Tuning an antibody against a HicB-like antitoxin

The starting design is an antibody Fv set against a HicB-like antitoxin domain-containing protein from Secundilactobacillus malefermentans. Its heavy chain covers a loop and neighboring strands, while its light chain reaches the same loop and a nearby helix.

Target: MQNDMVSYPAVLTPLENDHFLISFPDIPGAFATAPCLSDAFSLAVDTLGSALLDRPNLPLPSDPPKNQFGPDGSLTILISVDLTHVA

Starting design: VH: EVQLVQSGAEVKKPGSSVKVSCKASGYTFTEYLMNWVRQAPGQGLEWMGEILPALGETFYAQKFQGRVTITADKSTSTAYMELSSLRSEDTAVYYCARIDLRYYPYKPLDYWGQGTTVTVSS VL: DIQMTQSPSSLSASVGDRVTITCRISENIRNALAWYQQKPGKAPKLLIYAADNLADGVPSRFSGSGSGTDFTLTISSLQPEDFATYYCQHKSGYTLTFGQGTKLEIK

In silico complex, binder last:
Amino acid sequence: MQNDMVSYPAVLTPLENDHFLISFPDIPGAFATAPCLSDAFSLAVDTLGSALLDRPNLPLPSDPPKNQFGPDGSLTILISVDLTHVA
Amino acid sequence: EVQLVQSGAEVKKPGSSVKVSCKASGYTFTEYLMNWVRQAPGQGLEWMGEILPALGETFYAQKFQGRVTITADKSTSTAYMELSSLRSEDTAVYYCARIDLRYYPYKPLDYWGQGTTVTVSS
Amino acid sequence: DIQMTQSPSSLSASVGDRVTITCRISENIRNALAWYQQKPGKAPKLLIYAADNLADGVPSRFSGSGSGTDFTLTISSLQPEDFATYYCQHKSGYTLTFGQGTKLEIK
Repeated sequence: MQNDMVSYPAVLTPLENDHFLISFPDIPGAFATAPCLSDAFSLAVDTLGSALLDRPNLPLPSDPPKNQFGPDGSLTILISVDLTHVA
Repeated sequence: EVQLVQSGAEVKKPGSSVKVSCKASGYTFTEYLMNWVRQAPGQGLEWMGEILPALGETFYAQKFQGRVTITADKSTSTAYMELSSLRSEDTAVYYCARIDLRYYPYKPLDYWGQGTTVTVSS
Repeated sequence: DIQMTQSPSSLSASVGDRVTITCRISENIRNALAWYQQKPGKAPKLLIYAADNLADGVPSRFSGSGSGTDFTLTISSLQPEDFATYYCQHKSGYTLTFGQGTKLEIK
């Protein structure tokens, strides 16, 4: 069976209470919040996997920005999931 | 205690607009999605749209696209839904309800406002 | 568009009966389904999330089951306060969809 890894940029945005908002620019409506950065990485994988469940045709992933850090203190990272595991 | 308290009942004429407020308390407003759901008399639940107050990002049901505007004021923890060009079939109870973003992907509407009755009649 | 169909649309049952309500979804949604109870004149109340997780404060006579496209809400021993309309719900991307509802009447 072929490995069906797909990757999308995720934006981790700090909130006022040191929590993080996770969003996916290419997947409208895919959001989550986490109480710390390490939880945000793990939750981003789960969020992406679940969001792709609803899409028989995958959206085209954007290239991540050259500078991972935004002016608002956000961090953009690539998140990968194995589609055979999501199902 | 989590509470979602909505503005009072409205009676409107066709062609006008209505703006319903939903004041949230007892939780961190920016960590949740706020949704608007309506229910016509004797009918089921109908989703209208949602806002993520943390980013001000909104999403609308296609049926209401162009007529509904959802906003949020983070400083008062209040969401608003405005529906324009009202018709008699917009007579309904309008609810706000939140989705917890800490339980993705299973984000149920765990708390609902009390509902706001909007009546559209000539 | 996701289609969600509840069965039956209405039913009558007696106190003590076991009641089963079903929700069929037009696409595989794994376990991403919630159930709500709504009494007349009141806002809906979350009963079940993620197909089979009981929400806080919900009596243990309520249970959910199913995965994929077919889901079931069960009330093991019907009580008078269970007279209500029940809705299933799924969120697909940013879009929320509700079933049409099942009205449960007490004989």

Antibody residues carry H: or L: for the heavy or light chain and are numbered sequentially along each; target residues have no prefix. All structures here are computed, and each change in binding is a model's estimate from the predicted interface, not a measurement.

H:Leu33, H:Leu52, H:Phe59 and H:Leu101 surround the target's Phe31, and H:Leu101 also forms a backbone hydrogen bond with Thr33. H:Glu31 hydrogen-bonds to Asn17 and His19, L:Tyr94 lies against Pro28 and Gly29, and L:Arg30 meets Leu53.

We begin with L:G93L/L:T95P in CDR-L3, where the glycine only brushes Asp54 and the threonine has no steady contact. The mutant is predicted to bind more tightly and becomes the best design so far. L:Leu93 settles against Gly29, Ala30 and Ala51, while the proline stays off the target. The leucine probably helps by covering these small residues, though the proline may also shape the loop.

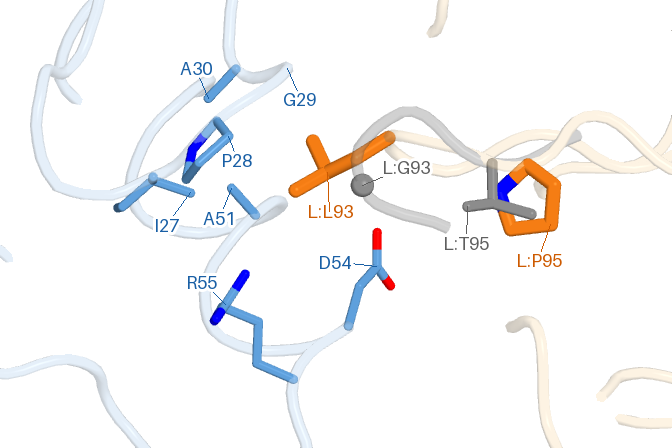
L:G93L/L:T95P near Gly29, Ala30 and Ala51, with old side chains in gray, new ones in orange and target residues in blue. Here and below, any dashes link polar atoms that lie close in one sampled model; the description keeps to bonds found in a majority of the models.

Next comes H:L33I/H:L52F/H:Y106W/L:S92E. Both leucines touch Phe31, H:Leu52 also reaches Leu21, H:Tyr106 hydrogen-bonds to the Phe31 backbone, and L:Ser92 rests on Asp54. Predicted affinity falls sharply, and the model cannot place the antibody with confidence. Crowding around Phe31 is plausible, as is repulsion between the new glutamate and Asp54.

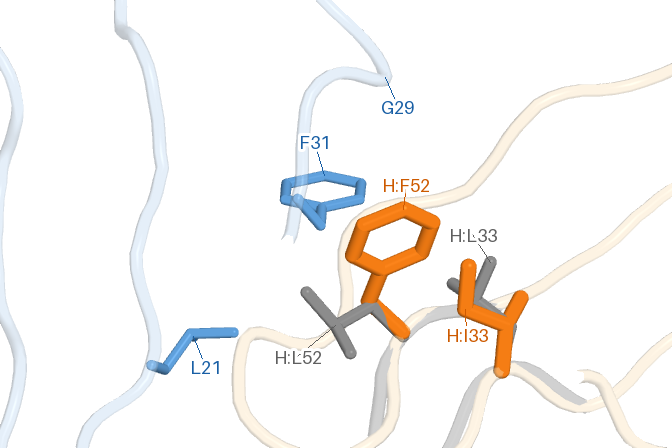
H:L52F and H:L33I overlaid on the earlier pose beside Leu21 and Phe31.

In H:R102E/H:Y104R/L:S92Y/L:L93N, the old arginine grazes Thr33, the tyrosine hydrogen-bonds to Ser50, the serine touches Asp54 and the leucine covers Gly29, Ala30 and Ala51. This mutant is predicted to bind more weakly. H:Arg104 gains a salt bridge to Asp46 and L:Tyr92 a hydrogen bond to Asp54, but L:Asn93 loses hold of the target. The new polar contacts may not repay the lost packing.

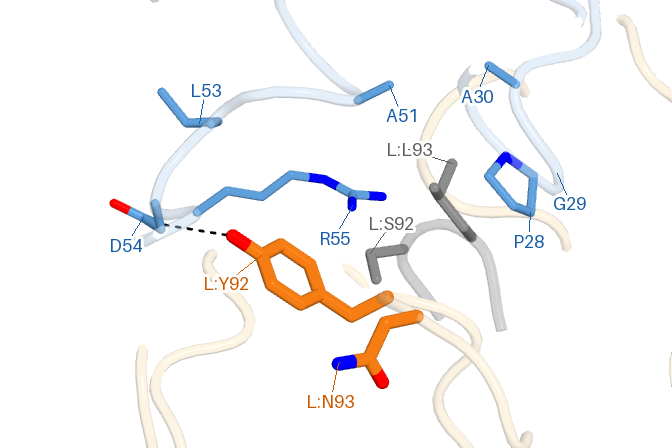
L:L93N and L:S92Y near Ala30, Ala51 and Asp54.

H:L101K/H:Y106M alters CDR-H3, replacing the leucine that lies along Phe31, Ala32 and Thr33 and the tyrosine bonded to the Phe31 backbone. The pair is expected to hurt badly, and no reliable pose emerges. Lysine would put a charge on a largely nonpolar surface, and methionine cannot supply tyrosine's hydrogen bond.

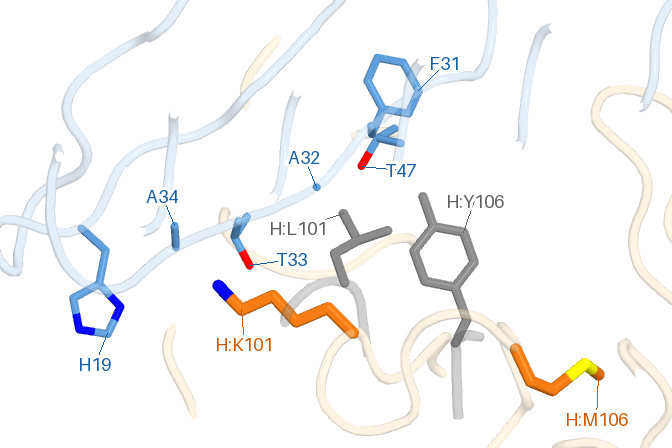
H:L101K/H:Y106M overlaid on the earlier pose near Phe31, Ala32 and Thr33.

H:T30I/H:F59I changes a threonine that skims Leu15 and a phenylalanine spanning Pro28, Gly29 and Phe31. Predicted affinity falls. H:Ile30 now packs against Leu15 and H:Lys107 bonds to the Gly29 backbone, but H:Ile59 reaches only Pro28, and L:Leu93 slips off Ala30 and Ala51. A broad ring seems to cover this loop better than a short branched chain.

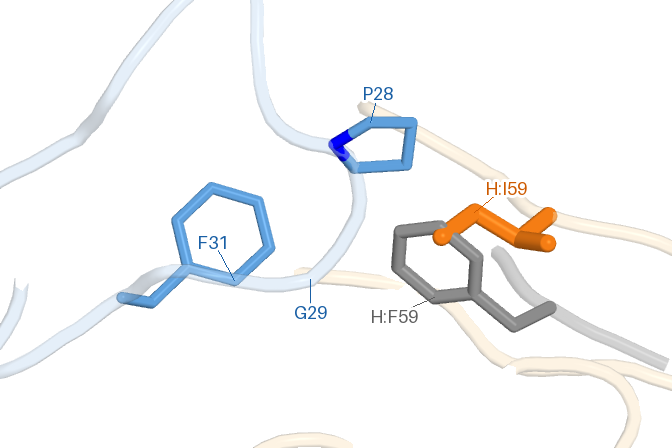
H:F59I beside Pro28, Gly29 and Phe31.

H:R102Y/L:R30S swaps two arginines: the heavy-chain one hardly meets Thr33, and the light-chain one lies on Leu53 and forms a salt bridge with Asp54. Weaker binding is predicted. H:Tyr102 hydrogen-bonds to Thr33 through its backbone, while L:Ser30 makes no lasting contact. Serine probably lacks both the reach and the charge this helix suits.

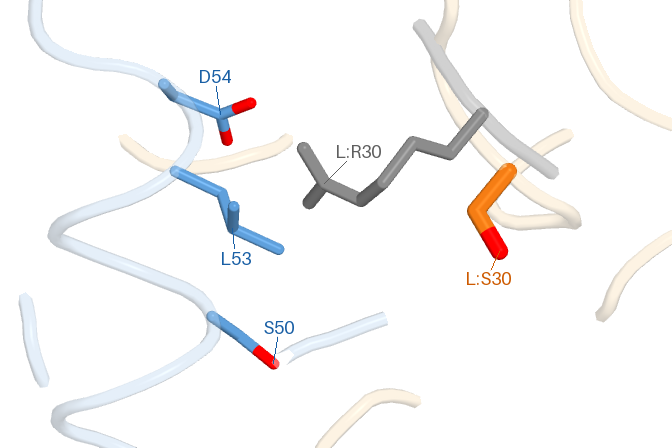
L:R30S near Leu53 and Asp54.

H:Y104G/L:N31Y/L:L93D/L:P95T replaces the tyrosine on Ser50, the leucine on Gly29, Ala30 and Ala51, and two residues with no steady contact. The set is expected to hurt. L:Asp93 keeps the leucine's neighbors and pairs with Arg55, but the bridge from L:Arg30 to Asp54 disappears, and the other new residues stay clear of the target. Holding a carboxylate against nonpolar residues may cost more than its salt bridge returns.

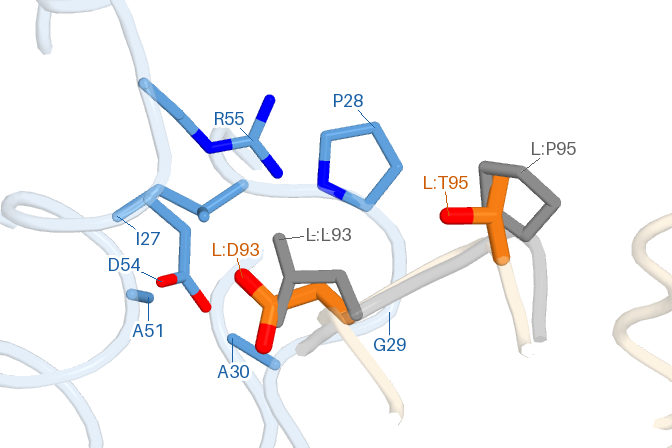
L:L93D and L:P95T near Gly29, Ala30, Ala51 and Arg55.

With H:Y32H/H:L52A, the old tyrosine has no regular partner and the leucine touches Leu21 and Phe31. Predicted affinity rises, making this the best design so far. H:Ala52 keeps Phe31 but gives up Leu21, and H:His32 just reaches Thr33. Elsewhere H:Thr28 gains a hydrogen bond to Asn17, while H:Glu57 leaves Phe31 and H:Phe59 leaves Gly29. The smaller residue may let the heavy chain reseat, although either substitution could be responsible.

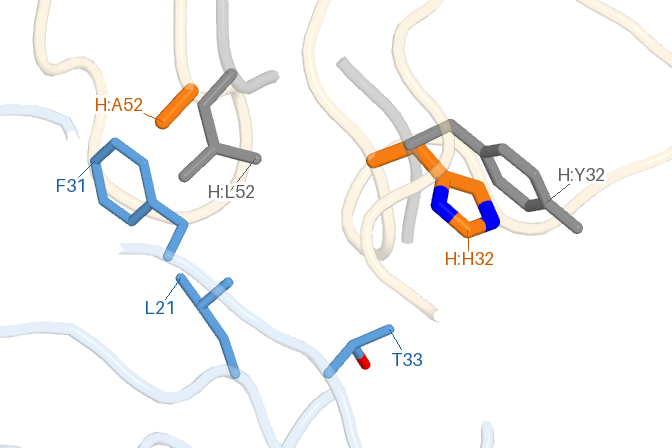
H:L52A and H:Y32H near Leu21, Phe31 and Thr33.

H:E31Q/H:P105Y involves the glutamate that bonds to Asn17 and His19 and touches Leu15 and Thr33, plus a proline at the fringe of Ser50. Predicted affinity is essentially unchanged, so neither is kept. H:Gln31 preserves the packing but hydrogen-bonds to the Glu16 backbone and Thr33 instead. H:Tyr105 leans on Ser50, and H:Thr28 loses Asn17. Gains and losses appear to cancel.

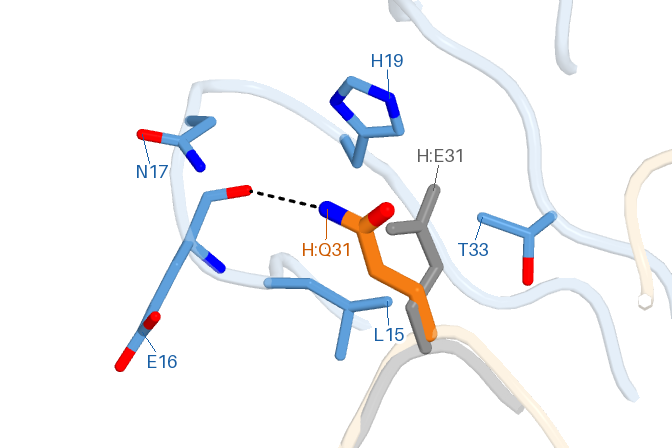
H:E31Q among Leu15, Glu16, Asn17, His19 and Thr33.

H:P105S/L:L93F changes that same proline and the leucine, which now touches Arg55 as well as Gly29, Ala30 and Ala51. The mutant is predicted to bind about as well and is not adopted. The serine still only skims Ser50, L:Phe93 shifts to Asp54, and H:Thr28 and H:Glu31 lose their bonds to Asn17. The contacts do not explain why this costs so little.

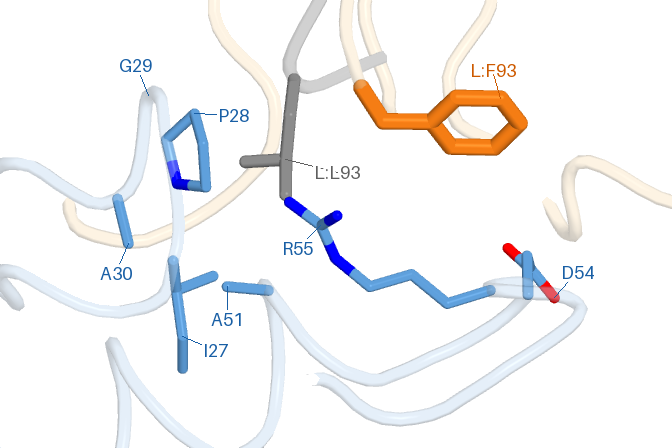
L:L93F near Ala30, Ala51, Asp54 and Arg55.

H:A52L/L:Y94T replaces the alanine on Phe31 and the tyrosine on Pro28 and Gly29. It is predicted to bind more weakly. H:Leu52 regains Leu21, L:Thr94 scarcely reaches the loop, and the bonds to Asn17 are lost again. This fits the idea that bulk at H:52 changes how the heavy chain sits, but the threonine could contribute too.

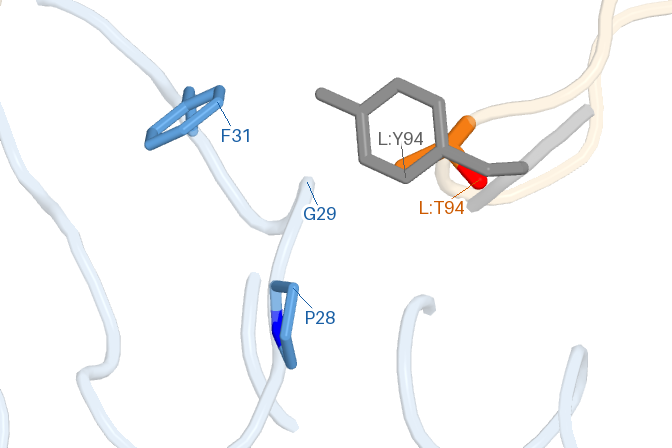
L:Y94T beside Pro28 and Gly29.

H:L33F/H:L101N changes two leucines on Phe31, the second also lying along Ala32 and Thr33. Predicted affinity drops steeply. H:Phe33 extends to Leu21, and H:Asn101 keeps the backbone pairing and adds a hydrogen bond to Thr33, but H:Ala52 loses Phe31 and H:Glu31 loses Leu15. The larger ring may displace its neighbors, and asparagine is probably a poor partner for Phe31.

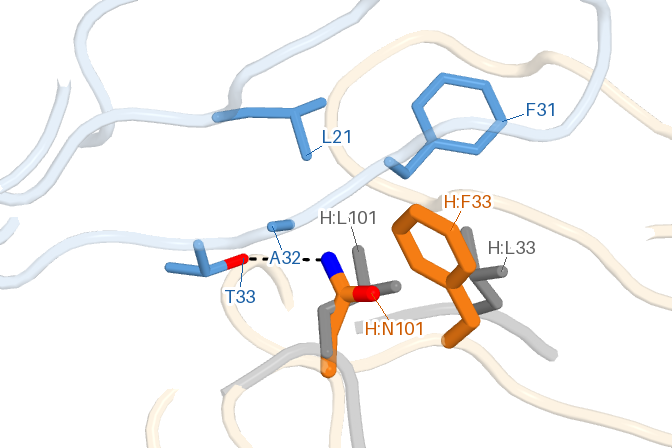
H:L101N and H:L33F around Phe31 and Thr33.

H:Y104G/H:P108G/L:Y94T/L:P95T removes the heavy-chain tyrosine now on Ala32, Thr47 and Ser50, the light-chain tyrosine on Pro28 and Gly29, and two prolines with no steady contact. Tighter binding is predicted, and this becomes the best design so far. H:Gly104 only grazes Ala32 and Leu43, L:Thr94 holds Pro28, and the prolines' replacements stay off the target. H:Leu55 gains Phe31, H:Phe59 regains Gly29 and H:Leu101 adds a backbone bond to Thr33, though L:Leu93 leaves Arg55. Trimmed, more flexible loops may let their neighbors fit better. Three of these substitutions appeared in mutants predicted to be weaker, so their value may depend on context.

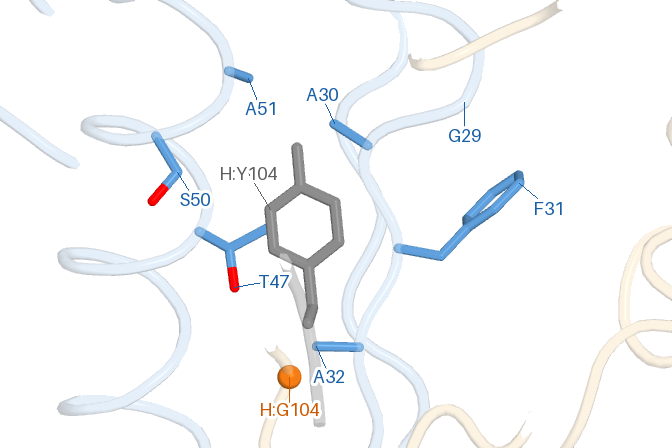
H:Y104G near Ala32, Thr47 and Ser50.

H:L101K/H:G104A changes the leucine along Phe31, Ala32 and Thr33 and the glycine near Ala32 and Leu43. Predicted affinity falls a long way. H:Lys101 keeps the backbone bonds and still meets Phe31, but stops packing on Ala32 and Thr33, while the alanine barely reaches Leu43. H:Phe59 loses Phe31, and H:Tyr103 loses its hydrogen bond to Asp39. Backbone pairing apparently cannot stand in for nonpolar packing at H:101.

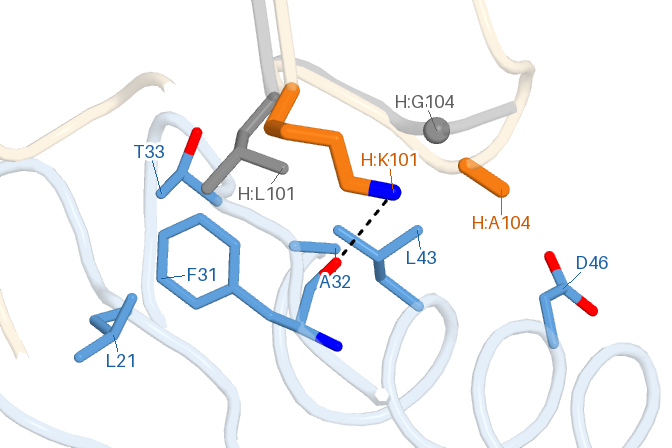
H:L101K/H:G104A near Phe31, Ala32, Thr33 and Leu43.

In H:L33Y/H:R102Y/L:L93T/L:T94Y, the outgoing residues touch, in order, Phe31, Thr33, the Gly29, Ala30 and Ala51 patch, and Pro28. The mutant is predicted to bind far more weakly. New contacts abound: H:Tyr33 bonds to the Gly29 backbone, H:Tyr102 packs on His19, Ala34 and Pro35, L:Thr93 bonds to Asp54 and L:Tyr94 to Arg55. However, L:93 leaves both alanines and L:94 leaves Pro28, suggesting that CDR-L3 has moved to a less favorable position.

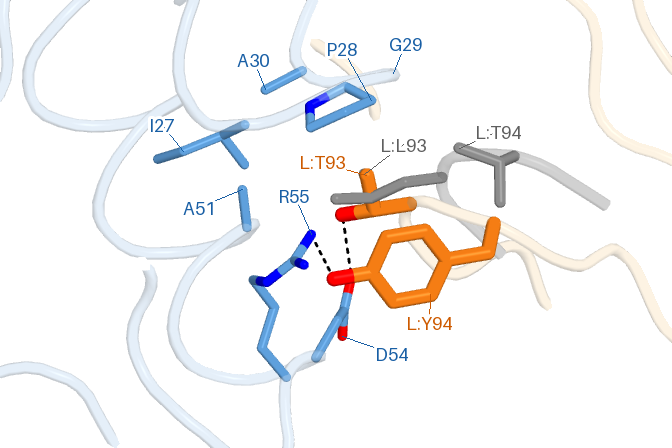
L:L93T/L:T94Y near Pro28, Gly29, Asp54 and Arg55.

H:E31N/L:L93E replaces the glutamate bonded to Asn17 and His19 and the leucine over Gly29, Ala30 and Ala51. This is expected to hurt greatly. H:Asn31 merely touches His19, and H:Thr28 loses Asn17. L:Glu93 keeps the leucine's contacts and bridges to Arg55, as aspartate did. Likely costs are the shorter reach at H:31 and a charge against the alanines.

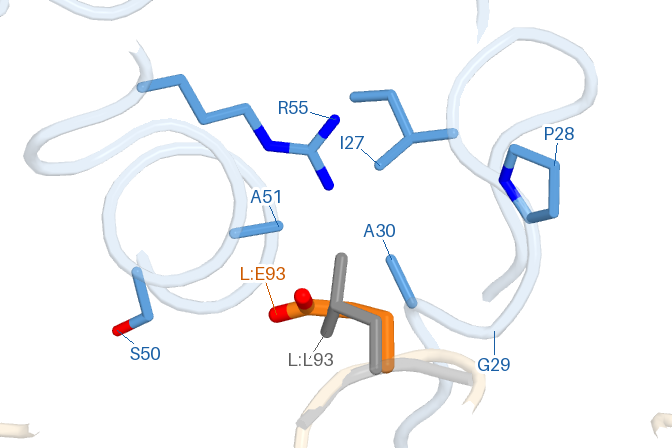
L:L93E near Gly29, Ala30, Ala51 and Arg55.

H:A52G/H:Y103F/L:R30L/L:L93W changes the alanine on Phe31, the tyrosine touching Pro35 and bonded to Thr33 and Asp39, the arginine paired with Asp54, and the leucine on the alanine patch. Much weaker binding is predicted, with no trustworthy pose. The substitutions remove a methyl, a hydroxyl and a charge that all served the interface, and tryptophan may be too large, so no single cause stands out.

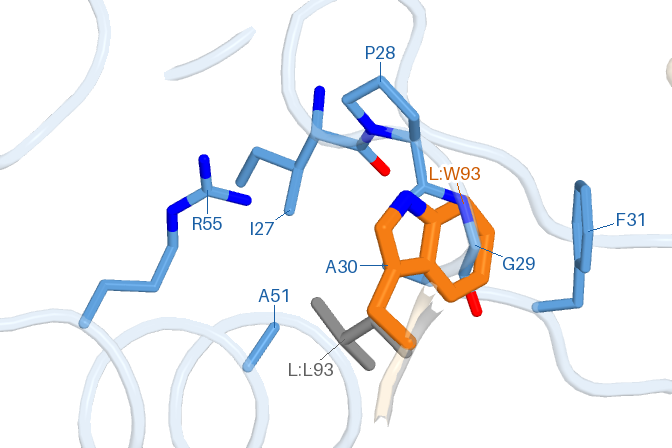
L:L93W overlaid on the earlier pose near Gly29, Ala30 and Ala51.

H:E31D/L:T94Y shortens the glutamate spanning Leu15, Asn17, His19 and Thr33 and enlarges the threonine on Pro28. Predicted affinity falls sharply. H:Asp31 retains the hydrogen bonds but no longer packs on Leu15 or Thr33, and L:Tyr94 touches only Pro28. H:Thr30 picks up Leu15, while H:Leu55 loses Phe31. Length may matter more than charge at H:31, though the tyrosine could share the blame.

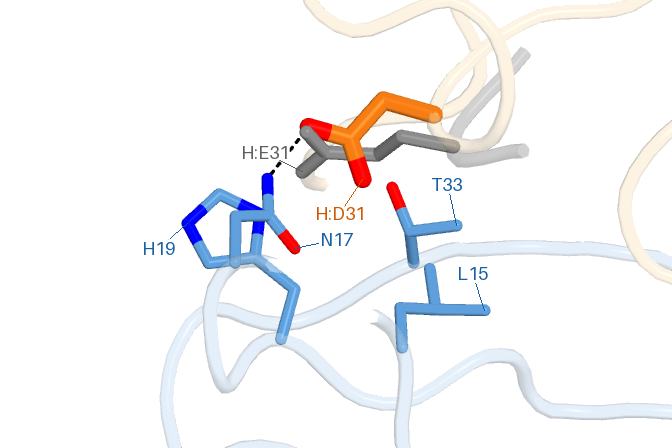
H:E31D among Leu15, Asn17, His19 and Thr33.

The best design overall comes from the H:Y104G/H:P108G/L:Y94T/L:P95T mutant. It differs from the start by H:Y32H/H:L52A/H:Y104G/H:P108G/L:G93L/L:Y94T and is predicted to bind far more tightly, with a confidently modelled interface.

Final design: VH: EVQLVQSGAEVKKPGSSVKVSCKASGYTFTEHLMNWVRQAPGQGLEWMGEIAPALGETFYAQKFQGRVTITADKSTSTAYMELSSLRSEDTAVYYCARIDLRYGPYKGLDYWGQGTTVTVSS VL: DIQMTQSPSSLSASVGDRVTITCRISENIRNALAWYQQKPGKAPKLLIYAADNLADGVPSRFSGSGSGTDFTLTISSLQPEDFATYYCQHKSLTTLTFGQGTKLEIK

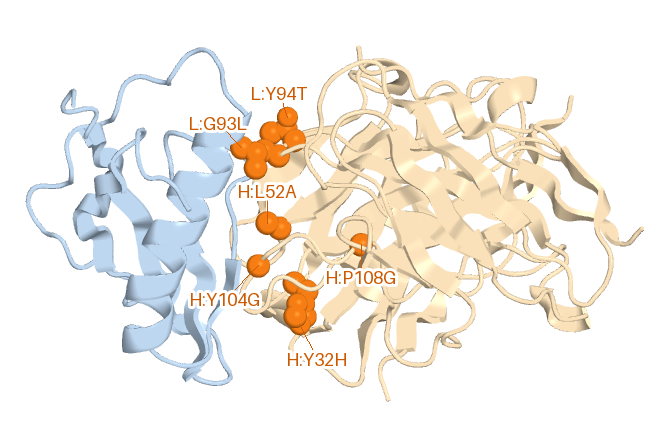
The final complex, with the target in pale blue, the antibody in pale orange and side chains that differ from the start as orange spheres.

Since every mutant combined substitutions, preferences at single positions remain inferences. The predictions favor a nonpolar surround for Phe31: leucines at H:33, H:55 and H:101, phenylalanine at H:59 and a small alanine at H:52. Next to it, Thr33 takes backbone hydrogen bonds from H:101 through H:103, and the tyrosine at H:103 reaches Asp39.

At the edges, they favor a long polar side chain at H:31, glutamate or glutamine, across Leu15 and His19, with H:Thr28 on Asn17. The Gly29, Ala30 and Ala51 patch suits leucine at L:93, with phenylalanine tolerated, and Leu53 and Asp54 suit arginine at L:30. Glycine at H:104 and H:108 and threonine at L:94 are favored as part of a set.

The predictions argue against aromatic bulk at H:33 or H:52, polar or charged residues at H:101 or L:93, and shortening H:31. On this target, extra hydrogen bonds and salt bridges repeatedly fail to raise predicted affinity when nonpolar packing is given up for them.